The target is a PadR family transcriptional regulator from Actinomycetes.

Target sequence: MEDNDQRWPSAWVRAGLDLAILSALQGDALHGYAIASRLEAAGLGRPKGGSLYPTLAKLEQAGFVEAGWLPGESGPGRKAYILTTSGREERTRLAASWRALSEALVALGSSGQPAGTQAQGEGVGR

Starting nanobody, numbered sequentially along the chain: QVQLVESGGGLVQPGRSLRLSCAASGYISSRGQRAWYRQAPGKQRELVASIIGEDTTGYADSVKGRFTISRDNGKNTVYLQMNSLKPEDTAVYYCNVGRNDYWGQGTQVTVSS

In silico complex, binder last:
Amino acid sequence: MEDNDQRWPSAWVRAGLDLAILSALQGDALHGYAIASRLEAAGLGRPKGGSLYPTLAKLEQAGFVEAGWLPGESGPGRKAYILTTSGREERTRLAASWRALSEALVALGSSGQPAGTQAQGEGVGR
Amino acid sequence: QVQLVESGGGLVQPGRSLRLSCAASGYISSRGQRAWYRQAPGKQRELVASIIGEDTTGYADSVKGRFTISRDNGKNTVYLQMNSLKPEDTAVYYCNVGRNDYWGQGTQVTVSS
Repeated sequence: MEDNDQRWPSAWVRAGLDLAILSALQGDALHGYAIASRLEAAGLGRPKGGSLYPTLAKLEQAGFVEAGWLPGESGPGRKAYILTTSGREERTRLAASWRALSEALVALGSSGQPAGTQAQGEGVGR
Repeated sequence: QVQLVESGGGLVQPGRSLRLSCAASGYISSRGQRAWYRQAPGKQRELVASIIGEDTTGYADSVKGRFTISRDNGKNTVYLQMNSLKPEDTAVYYCNVGRNDYWGQGTQVTVSS
């Protein structure tokens, strides 16, 4: 397993890859390599082609992404990808879900904590 | 169901310009691909120009610098501006829209002295 430029465990990044790809596409159309570069710049590492392209195909099949074929200057051309309307909605939903998951995971550890931590008394709010 | 109607073809002398239009009836994605293909007698249909998203365009080498694809989503129309036409540009030009593979009937462009 090659270490890449990534801040988080690979399992976490894989779990969030749908959201990461949809988020990278919020602007104009991107080729697959540009999507990978944006993920890398965000600290998520550069996804391997064997992970990126099957996920793009899944998102396309679900109707969240569309692809178009652009003619190449000296070859057969390249695919570019955009979000659909439902893709933008799905990104918003996933972003909220990931935020809620993060909050739930952190909060789970707080309900039995000793009185020495910040602020909250034990009790009902737990 | 989407219908595509190409217009703007014709007979012109080399060096002249034409502007092709493709008007769509029915719903098509505002950001999806629009493309122009052409087919000369005895040749395979080739992708000439495409646009996806707002401004992402691509052109075949044989037309780069001479042809410009553009879109007007308000009119549900895609255009191909063809400048400095050459006899080798003679073909039937077809409009193509999106993932659903809609095609027009084509418009003839003939470049001849």

All structures, and the direction of every change in binding, are computed predictions that have not been checked by measurement.

The first mutant combines S50P in the binder's CDR2 with R99K in CDR3, and ranks worse than the starting design. Ser50 normally hydrogen-bonds to the backbone of target Trp69, while Arg99 forms a salt bridge with target Glu60. The mutant cannot be placed reliably on the target. Proline has no hydroxyl and restricts the backbone, which could explain the loss, but the two substitutions are not separated. The starting design remains the parent sequence.

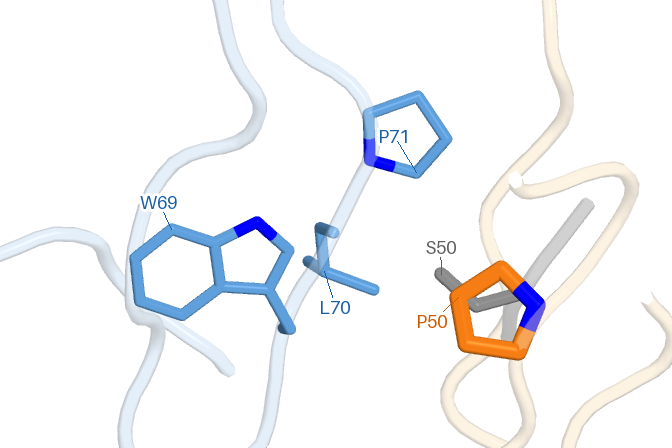
S50P beside target Trp69, Leu70 and Pro71, with the old side chain in gray, the new one in orange and target residues in blue. Throughout, dashed lines are the polar contacts of just the one model drawn; only those that persist from model to model count as bonds in the text.

R99Q is predicted to stabilize the complex. The salt bridge to target Glu60 becomes a hydrogen bond, and Gln99 also rests against target Ala67 and bonds to its backbone, although binder Ile52 loses contact with target Leu70. A shorter, neutral side chain may fit beside this strand more comfortably than arginine. R99Q enters the parent sequence.

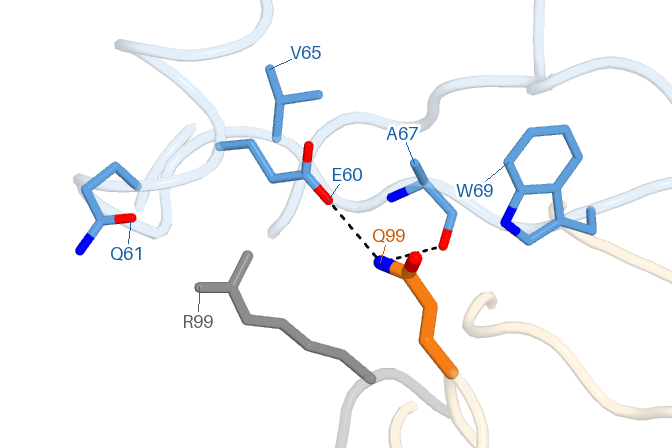
R99Q with target Glu60, Gln61, Val65, Ala67 and Trp69.

G58F, in CDR2, ranks far worse than the parent sequence. Gly58 only grazes target Leu70 and Pro71, and with phenylalanine there the binder has no dependable binding mode. Light contact need not mean free space: the position may lack room for a side chain, or may need the backbone freedom of glycine.

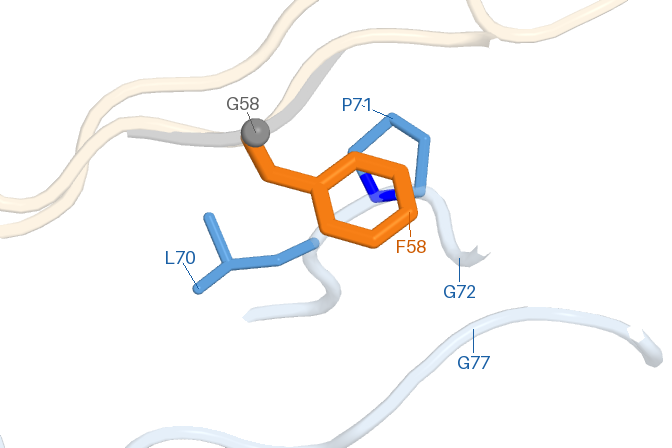
G58F laid onto the parent's pose, near target Leu70, Pro71, Gly72 and Gly77.

At the same position, G58S is predicted to destabilize the complex greatly. The glycine's close approach to target Leu70 and Pro71 again gives way to an uncertain placement. Serine is small and polar, so the trouble probably goes beyond the bulk or hydrophobicity of an aromatic ring. Gly58 stays.

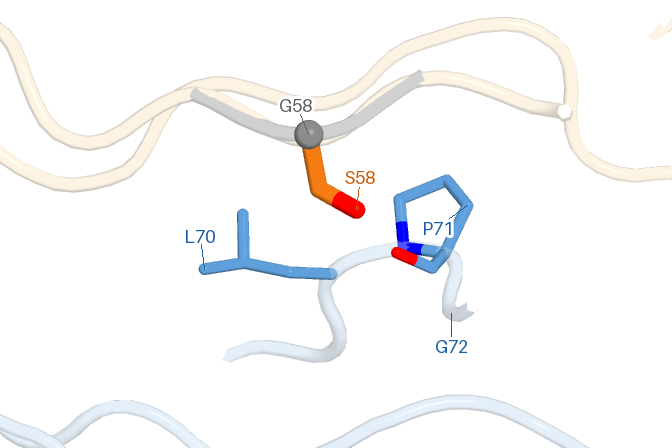
G58S superimposed on the parent's pose, with target Leu70, Pro71 and Gly72.

The CDR1 mutant Q33W ranks far better. Like the glutamine, Trp33 lies against target Gly68 and hydrogen-bonds to the backbone of Trp69, and its own backbone now bonds to target Glu66. Binder Ile52 regains target Leu70, while Gln99 gives up its bond to Glu60 and its packing against Ala67. A glycine leaves the face of a strand exposed, and the flat indole plausibly covers that patch while still offering a hydrogen-bond donor. The parent sequence now carries Q33W and R99Q.

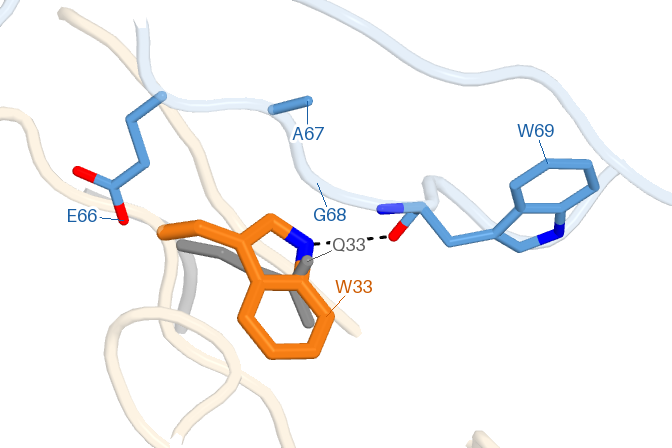
Q33W alongside target Glu66, Ala67, Gly68 and Trp69.

Pairing I52A in CDR2 with G98L in CDR3 gives a mutant that ranks far worse. Ile52 sits against a hydrophobic patch of target Leu70, Ala80 and Ile82, whereas alanine only just reaches Ile82. Leu98 offers little in return, brushing target Glu66, Ala67 and Gly68 where glycine brushed Glu66. Binder Trp33 makes new packing contacts but loses its hydrogen bonds to Glu66 and Trp69. Uncovering the patch is a likely cost, though either substitution could be responsible, and neither is kept.

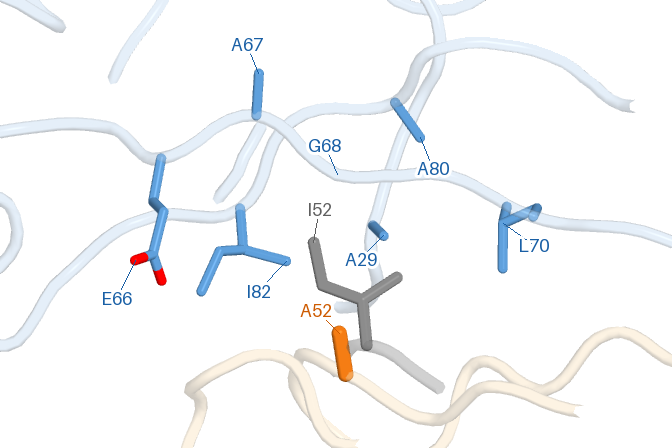
I52A with nearby target residues, including Ala29, Leu70, Ala80 and Ile82.

For G53L, also in CDR2, the prediction is a large destabilization. Gly53 lies at the edge of contact with target Asp28, Ala29 and Ile82, and the leucine mutant finds no reliable position. A branched side chain may crowd these residues or distort the CDR2 turn, so the parent sequence keeps its glycine.

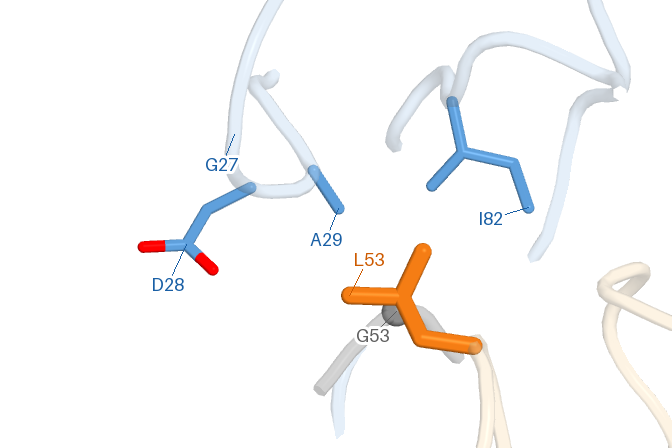
G53L near target Gly27, Asp28, Ala29 and Ile82.

G58A ranks far worse than the parent sequence. Where glycine skims target Leu70 and Pro71, a single added methyl group is enough to leave the binding mode unresolved. Together with the phenylalanine and serine mutants, this suggests that position 58 needs glycine itself, whether for space or for backbone geometry.

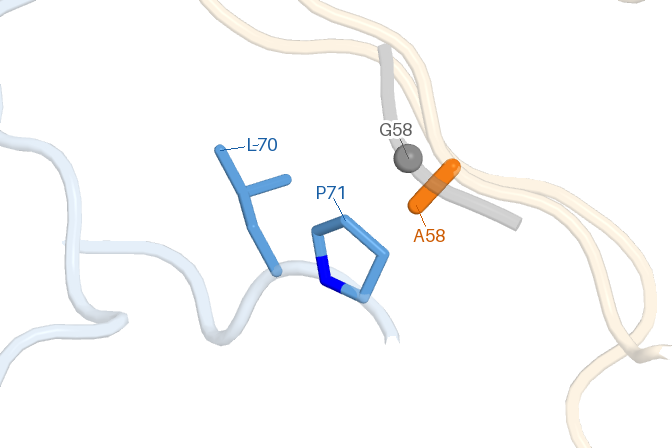
G58A next to target Leu70 and Pro71.

The double CDR1 substitution R31I and W33Q is predicted to destabilize the complex strongly. In the parent sequence, Arg31 forms a salt bridge with target Asp28, hydrogen-bonds to the backbone of Gly27 and leans on Ile82. Ile31 contacts target Ile82 and Thr84 but cannot replace the polar links. Gln33 still meets target Gly68 and Trp69, though without the backbone bond to Glu66. Undoing Q33W probably accounts for part of the drop, and this mutant cannot show how much comes from position 31.

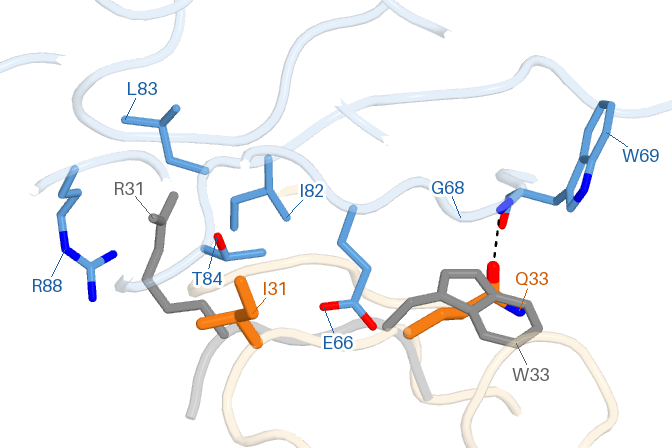
R31I and W33Q with target residues including Glu66, Gly68, Trp69, Ile82 and Thr84.

With I52W, the design ranks far worse. The isoleucine's fit against target Leu70, Ala80 and Ile82 is replaced by a complex too uncertain to interpret. Tryptophan is also hydrophobic, so the likelier problem is shape: a large, rigid ring system may not fit where a compact aliphatic side chain does.

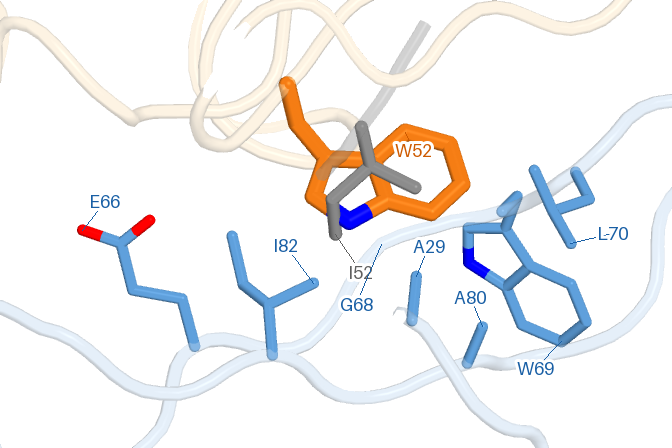
I52W among target residues including Ala29, Leu70, Ala80 and Ile82.

R31Q together with W33F ranks worse and is not carried forward. Gln31 makes only faint contact with target Ile82, losing the arginine's links to Gly27 and Asp28. Phe33 lies along target Glu66, Gly68 and Trp69 and retains its backbone bond to Glu66, but its ring has no donor, and the hydrogen bond to the Trp69 backbone disappears. Both substitutions remove polar contacts, so both may contribute.

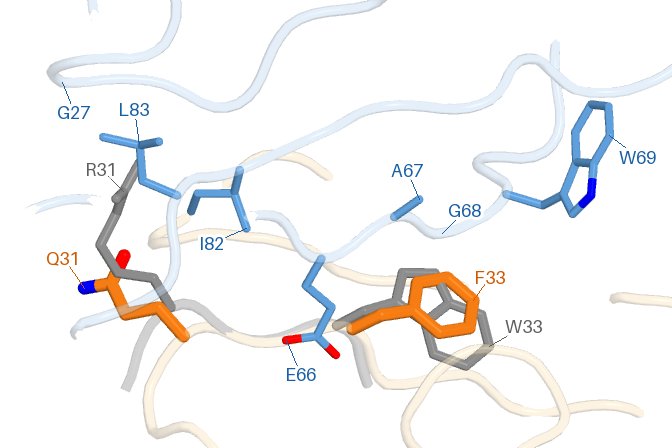
W33F and R31Q with target residues including Gly27, Glu66, Gly68, Trp69 and Ile82.

Q99T leaves the ranking essentially unchanged. With Trp33 in place, Gln99 has no persistent contact with the target, and neither does threonine, which probably explains the tolerance. Binder Asp61 and Lys64 stop packing against target Glu73 at no evident cost. The parent sequence retains Gln99.

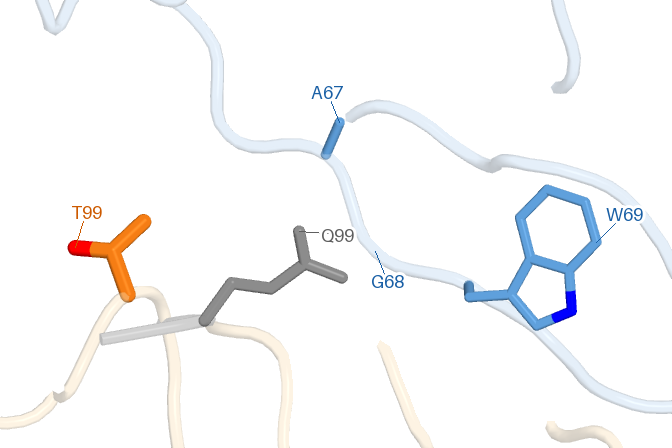
Q99T with target Ala67, Gly68 and Trp69.

A mutant carrying W33Q and Q99K is predicted to destabilize the complex by a wide margin. Gln33 reproduces the tryptophan's contacts with target Glu66, Gly68 and Trp69, and Lys99, like the glutamine before it, has no lasting partner. The contacts at these two sites therefore do not explain the result. Elsewhere, binder Arg31 trades its salt bridge with target Asp28 for a bond to the backbone of Leu83. That change, or the loss of the broad indole surface, may matter.

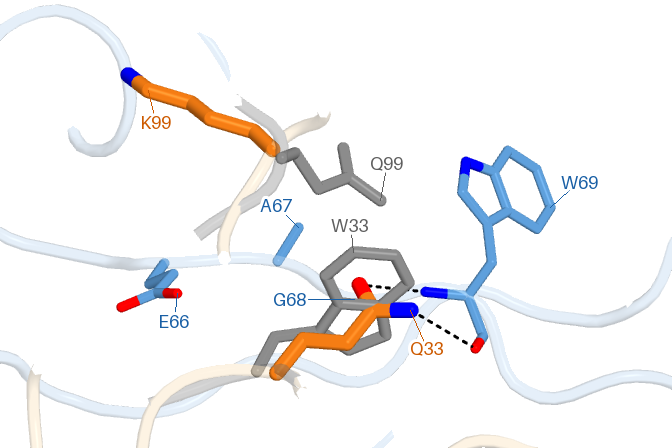
W33Q and Q99K beside target Glu66, Ala67, Gly68 and Trp69.

S50Y and I52L, made together in CDR2, rank far worse. The parent sequence uses Ser50 to bond to the backbone of target Trp69 and Ile52 to cover Leu70, Ala80 and Ile82, but no trustworthy arrangement emerges for the mutant. Tyrosine may be too long to put its hydroxyl where serine does, and leucine branches differently from isoleucine. Their effects cannot be told apart here.

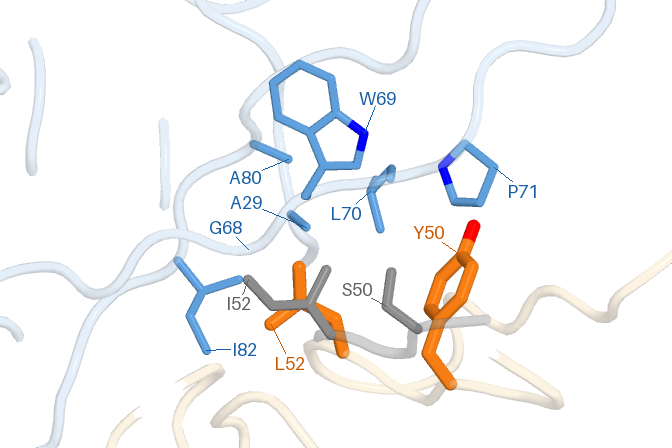
I52L and S50Y with target residues including Trp69, Leu70, Pro71, Ala80 and Ile82.

G58S, now made in the parent sequence containing Trp33, again ranks far worse. The glancing contact of Gly58 with target Leu70 and Pro71 is once more replaced by an ill-defined complex. Tryptophan at position 33 evidently does not compensate for a side chain here.

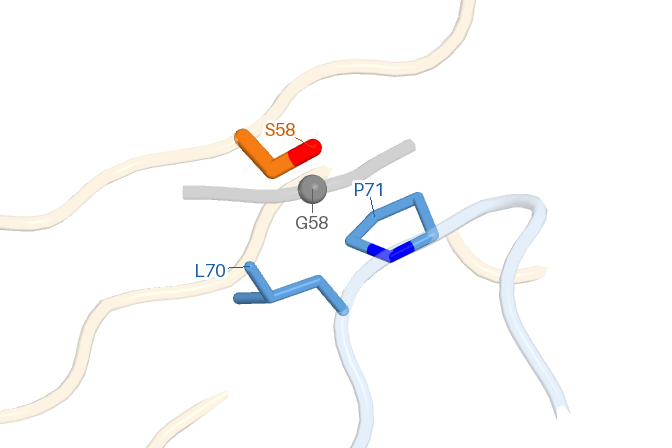
G58S beside target Leu70 and Pro71.

W33N is predicted to destabilize the complex severely. Asn33 still touches target Gly68 but makes neither of the tryptophan's hydrogen bonds to Glu66 and Trp69. The binder shifts, bringing its Leu47 and Ser50 against target Leu70 and taking Arg31 away from Gly27 and Asp28. Asparagine seems too short to cover the strand and reach its backbone, suggesting that Trp33 helps set the position of the whole nanobody.

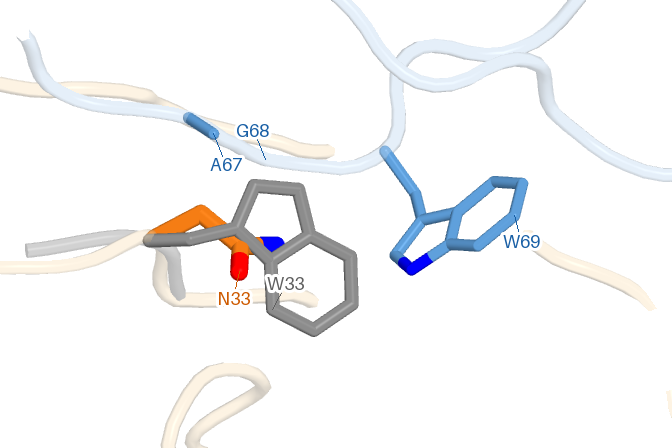
W33N with target Ala67, Gly68 and Trp69, the old binder laid onto the new pose.

On its own, R31I ranks far worse. The salt bridge to target Asp28, the bond to the Gly27 backbone and the packing against Ile82 all go, leaving a marginal contact with Thr84. The backbone of binder Glu54 also loses its bond to Asp28. Although Arg31 sits near the like-charged target Arg88, its reach and polar contacts appear to outweigh any repulsion, and it stays in the parent sequence.

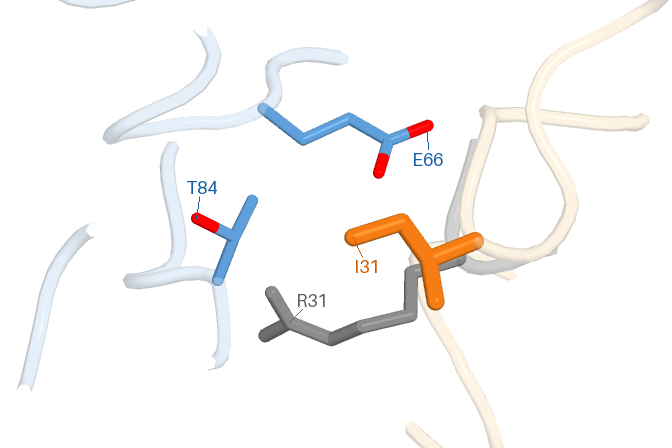
R31I with target Glu66 and Thr84, the old binder superimposed on the new pose.

Combining Y27F in CDR1 with Y59R in CDR2 gives a mutant that ranks better. Tyr27 only brushes target Thr85, and Phe27 has no consistent contact. Tyr59 skims the target loop from Pro71 to Glu73, whereas Arg59 lies along Glu73, forms a salt bridge with it and makes a backbone-to-backbone hydrogen bond with Pro71. Binder Lys64 gives up its own salt bridge to Glu73, and Ile52 extends its packing to target Ala29 and Tyr81. The contacts suggest a role for Arg59, but neither substitution is tested alone. Both join the parent sequence.

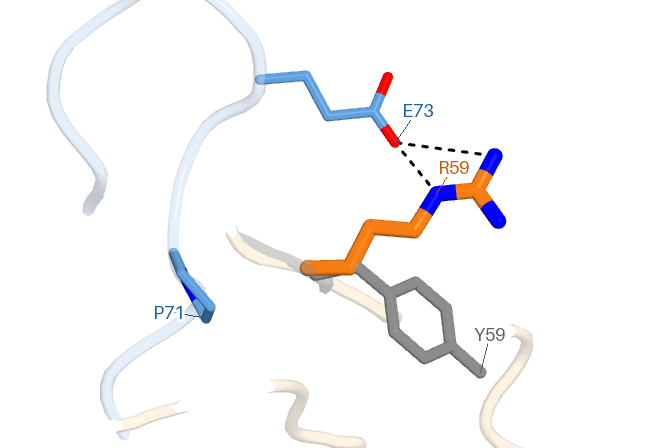
Y59R with target Pro71 and Glu73.

I52F is predicted to destabilize the complex greatly. Ile52 now nestles among target Ala29, Leu70, Ala80, Tyr81 and Ile82, and the phenylalanine mutant cannot be positioned with any certainty. As with tryptophan, an aromatic ring is probably too large for this site, and the substitution is dropped.

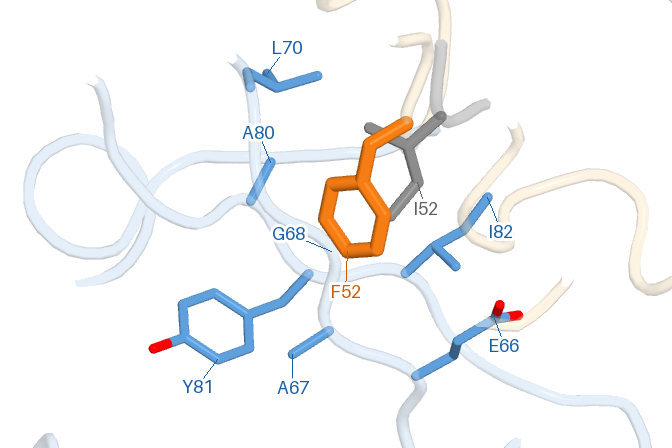
I52F laid onto the parent's pose, with target residues including Leu70, Ala80, Tyr81 and Ile82.

The best design overall carries Y27F, Q33W, Y59R and R99Q. It ranks far better than the starting nanobody, and its interface is predicted with confidence.

Final sequence: QVQLVESGGGLVQPGRSLRLSCAASGFISSRGWRAWYRQAPGKQRELVASIIGEDTTGRADSVKGRFTISRDNGKNTVYLQMNSLKPEDTAVYYCNVGQNDYWGQGTQVTVSS

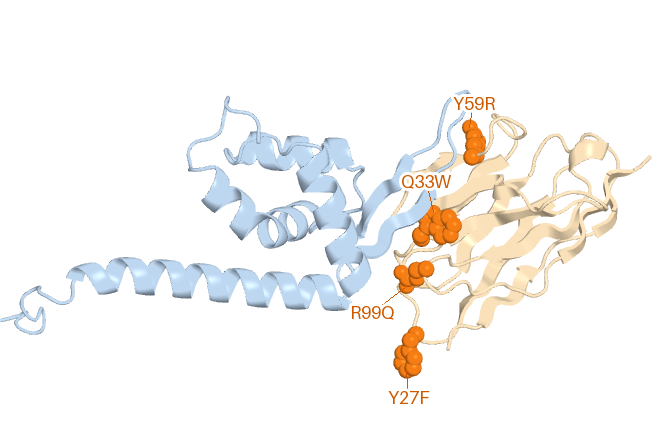
The whole final complex, with the target in pale blue, the binder in pale orange and side chains that differ from the start as orange spheres.

The predictions favor a binder that covers the target strand from Glu66 to Leu70 and holds the loops on either side. Binder position 33 does best with tryptophan, which combines a broad ring over target Gly68 with a hydrogen bond to the Trp69 backbone, also bonded by the small Ser50. Position 52 favors a compact hydrophobic side chain, isoleucine, against target Leu70, Ala80 and Ile82. On the flanks, long positive side chains meet acidic loop residues: Arg31 pairs with target Asp28, and Arg59, tested only alongside Phe27, pairs with Glu73. Position 99 prefers neutral glutamine to the original arginine and accepts threonine about equally well.

The predictions argue against adding side chains at binder Gly53 or Gly58, placing aromatic rings at position 52, shrinking Trp33 to an amide, or exchanging Arg31 for a hydrophobic residue such as isoleucine. Replacing Ser50, or using alanine or leucine at position 52, also looks unfavorable, although that evidence comes only from double mutants.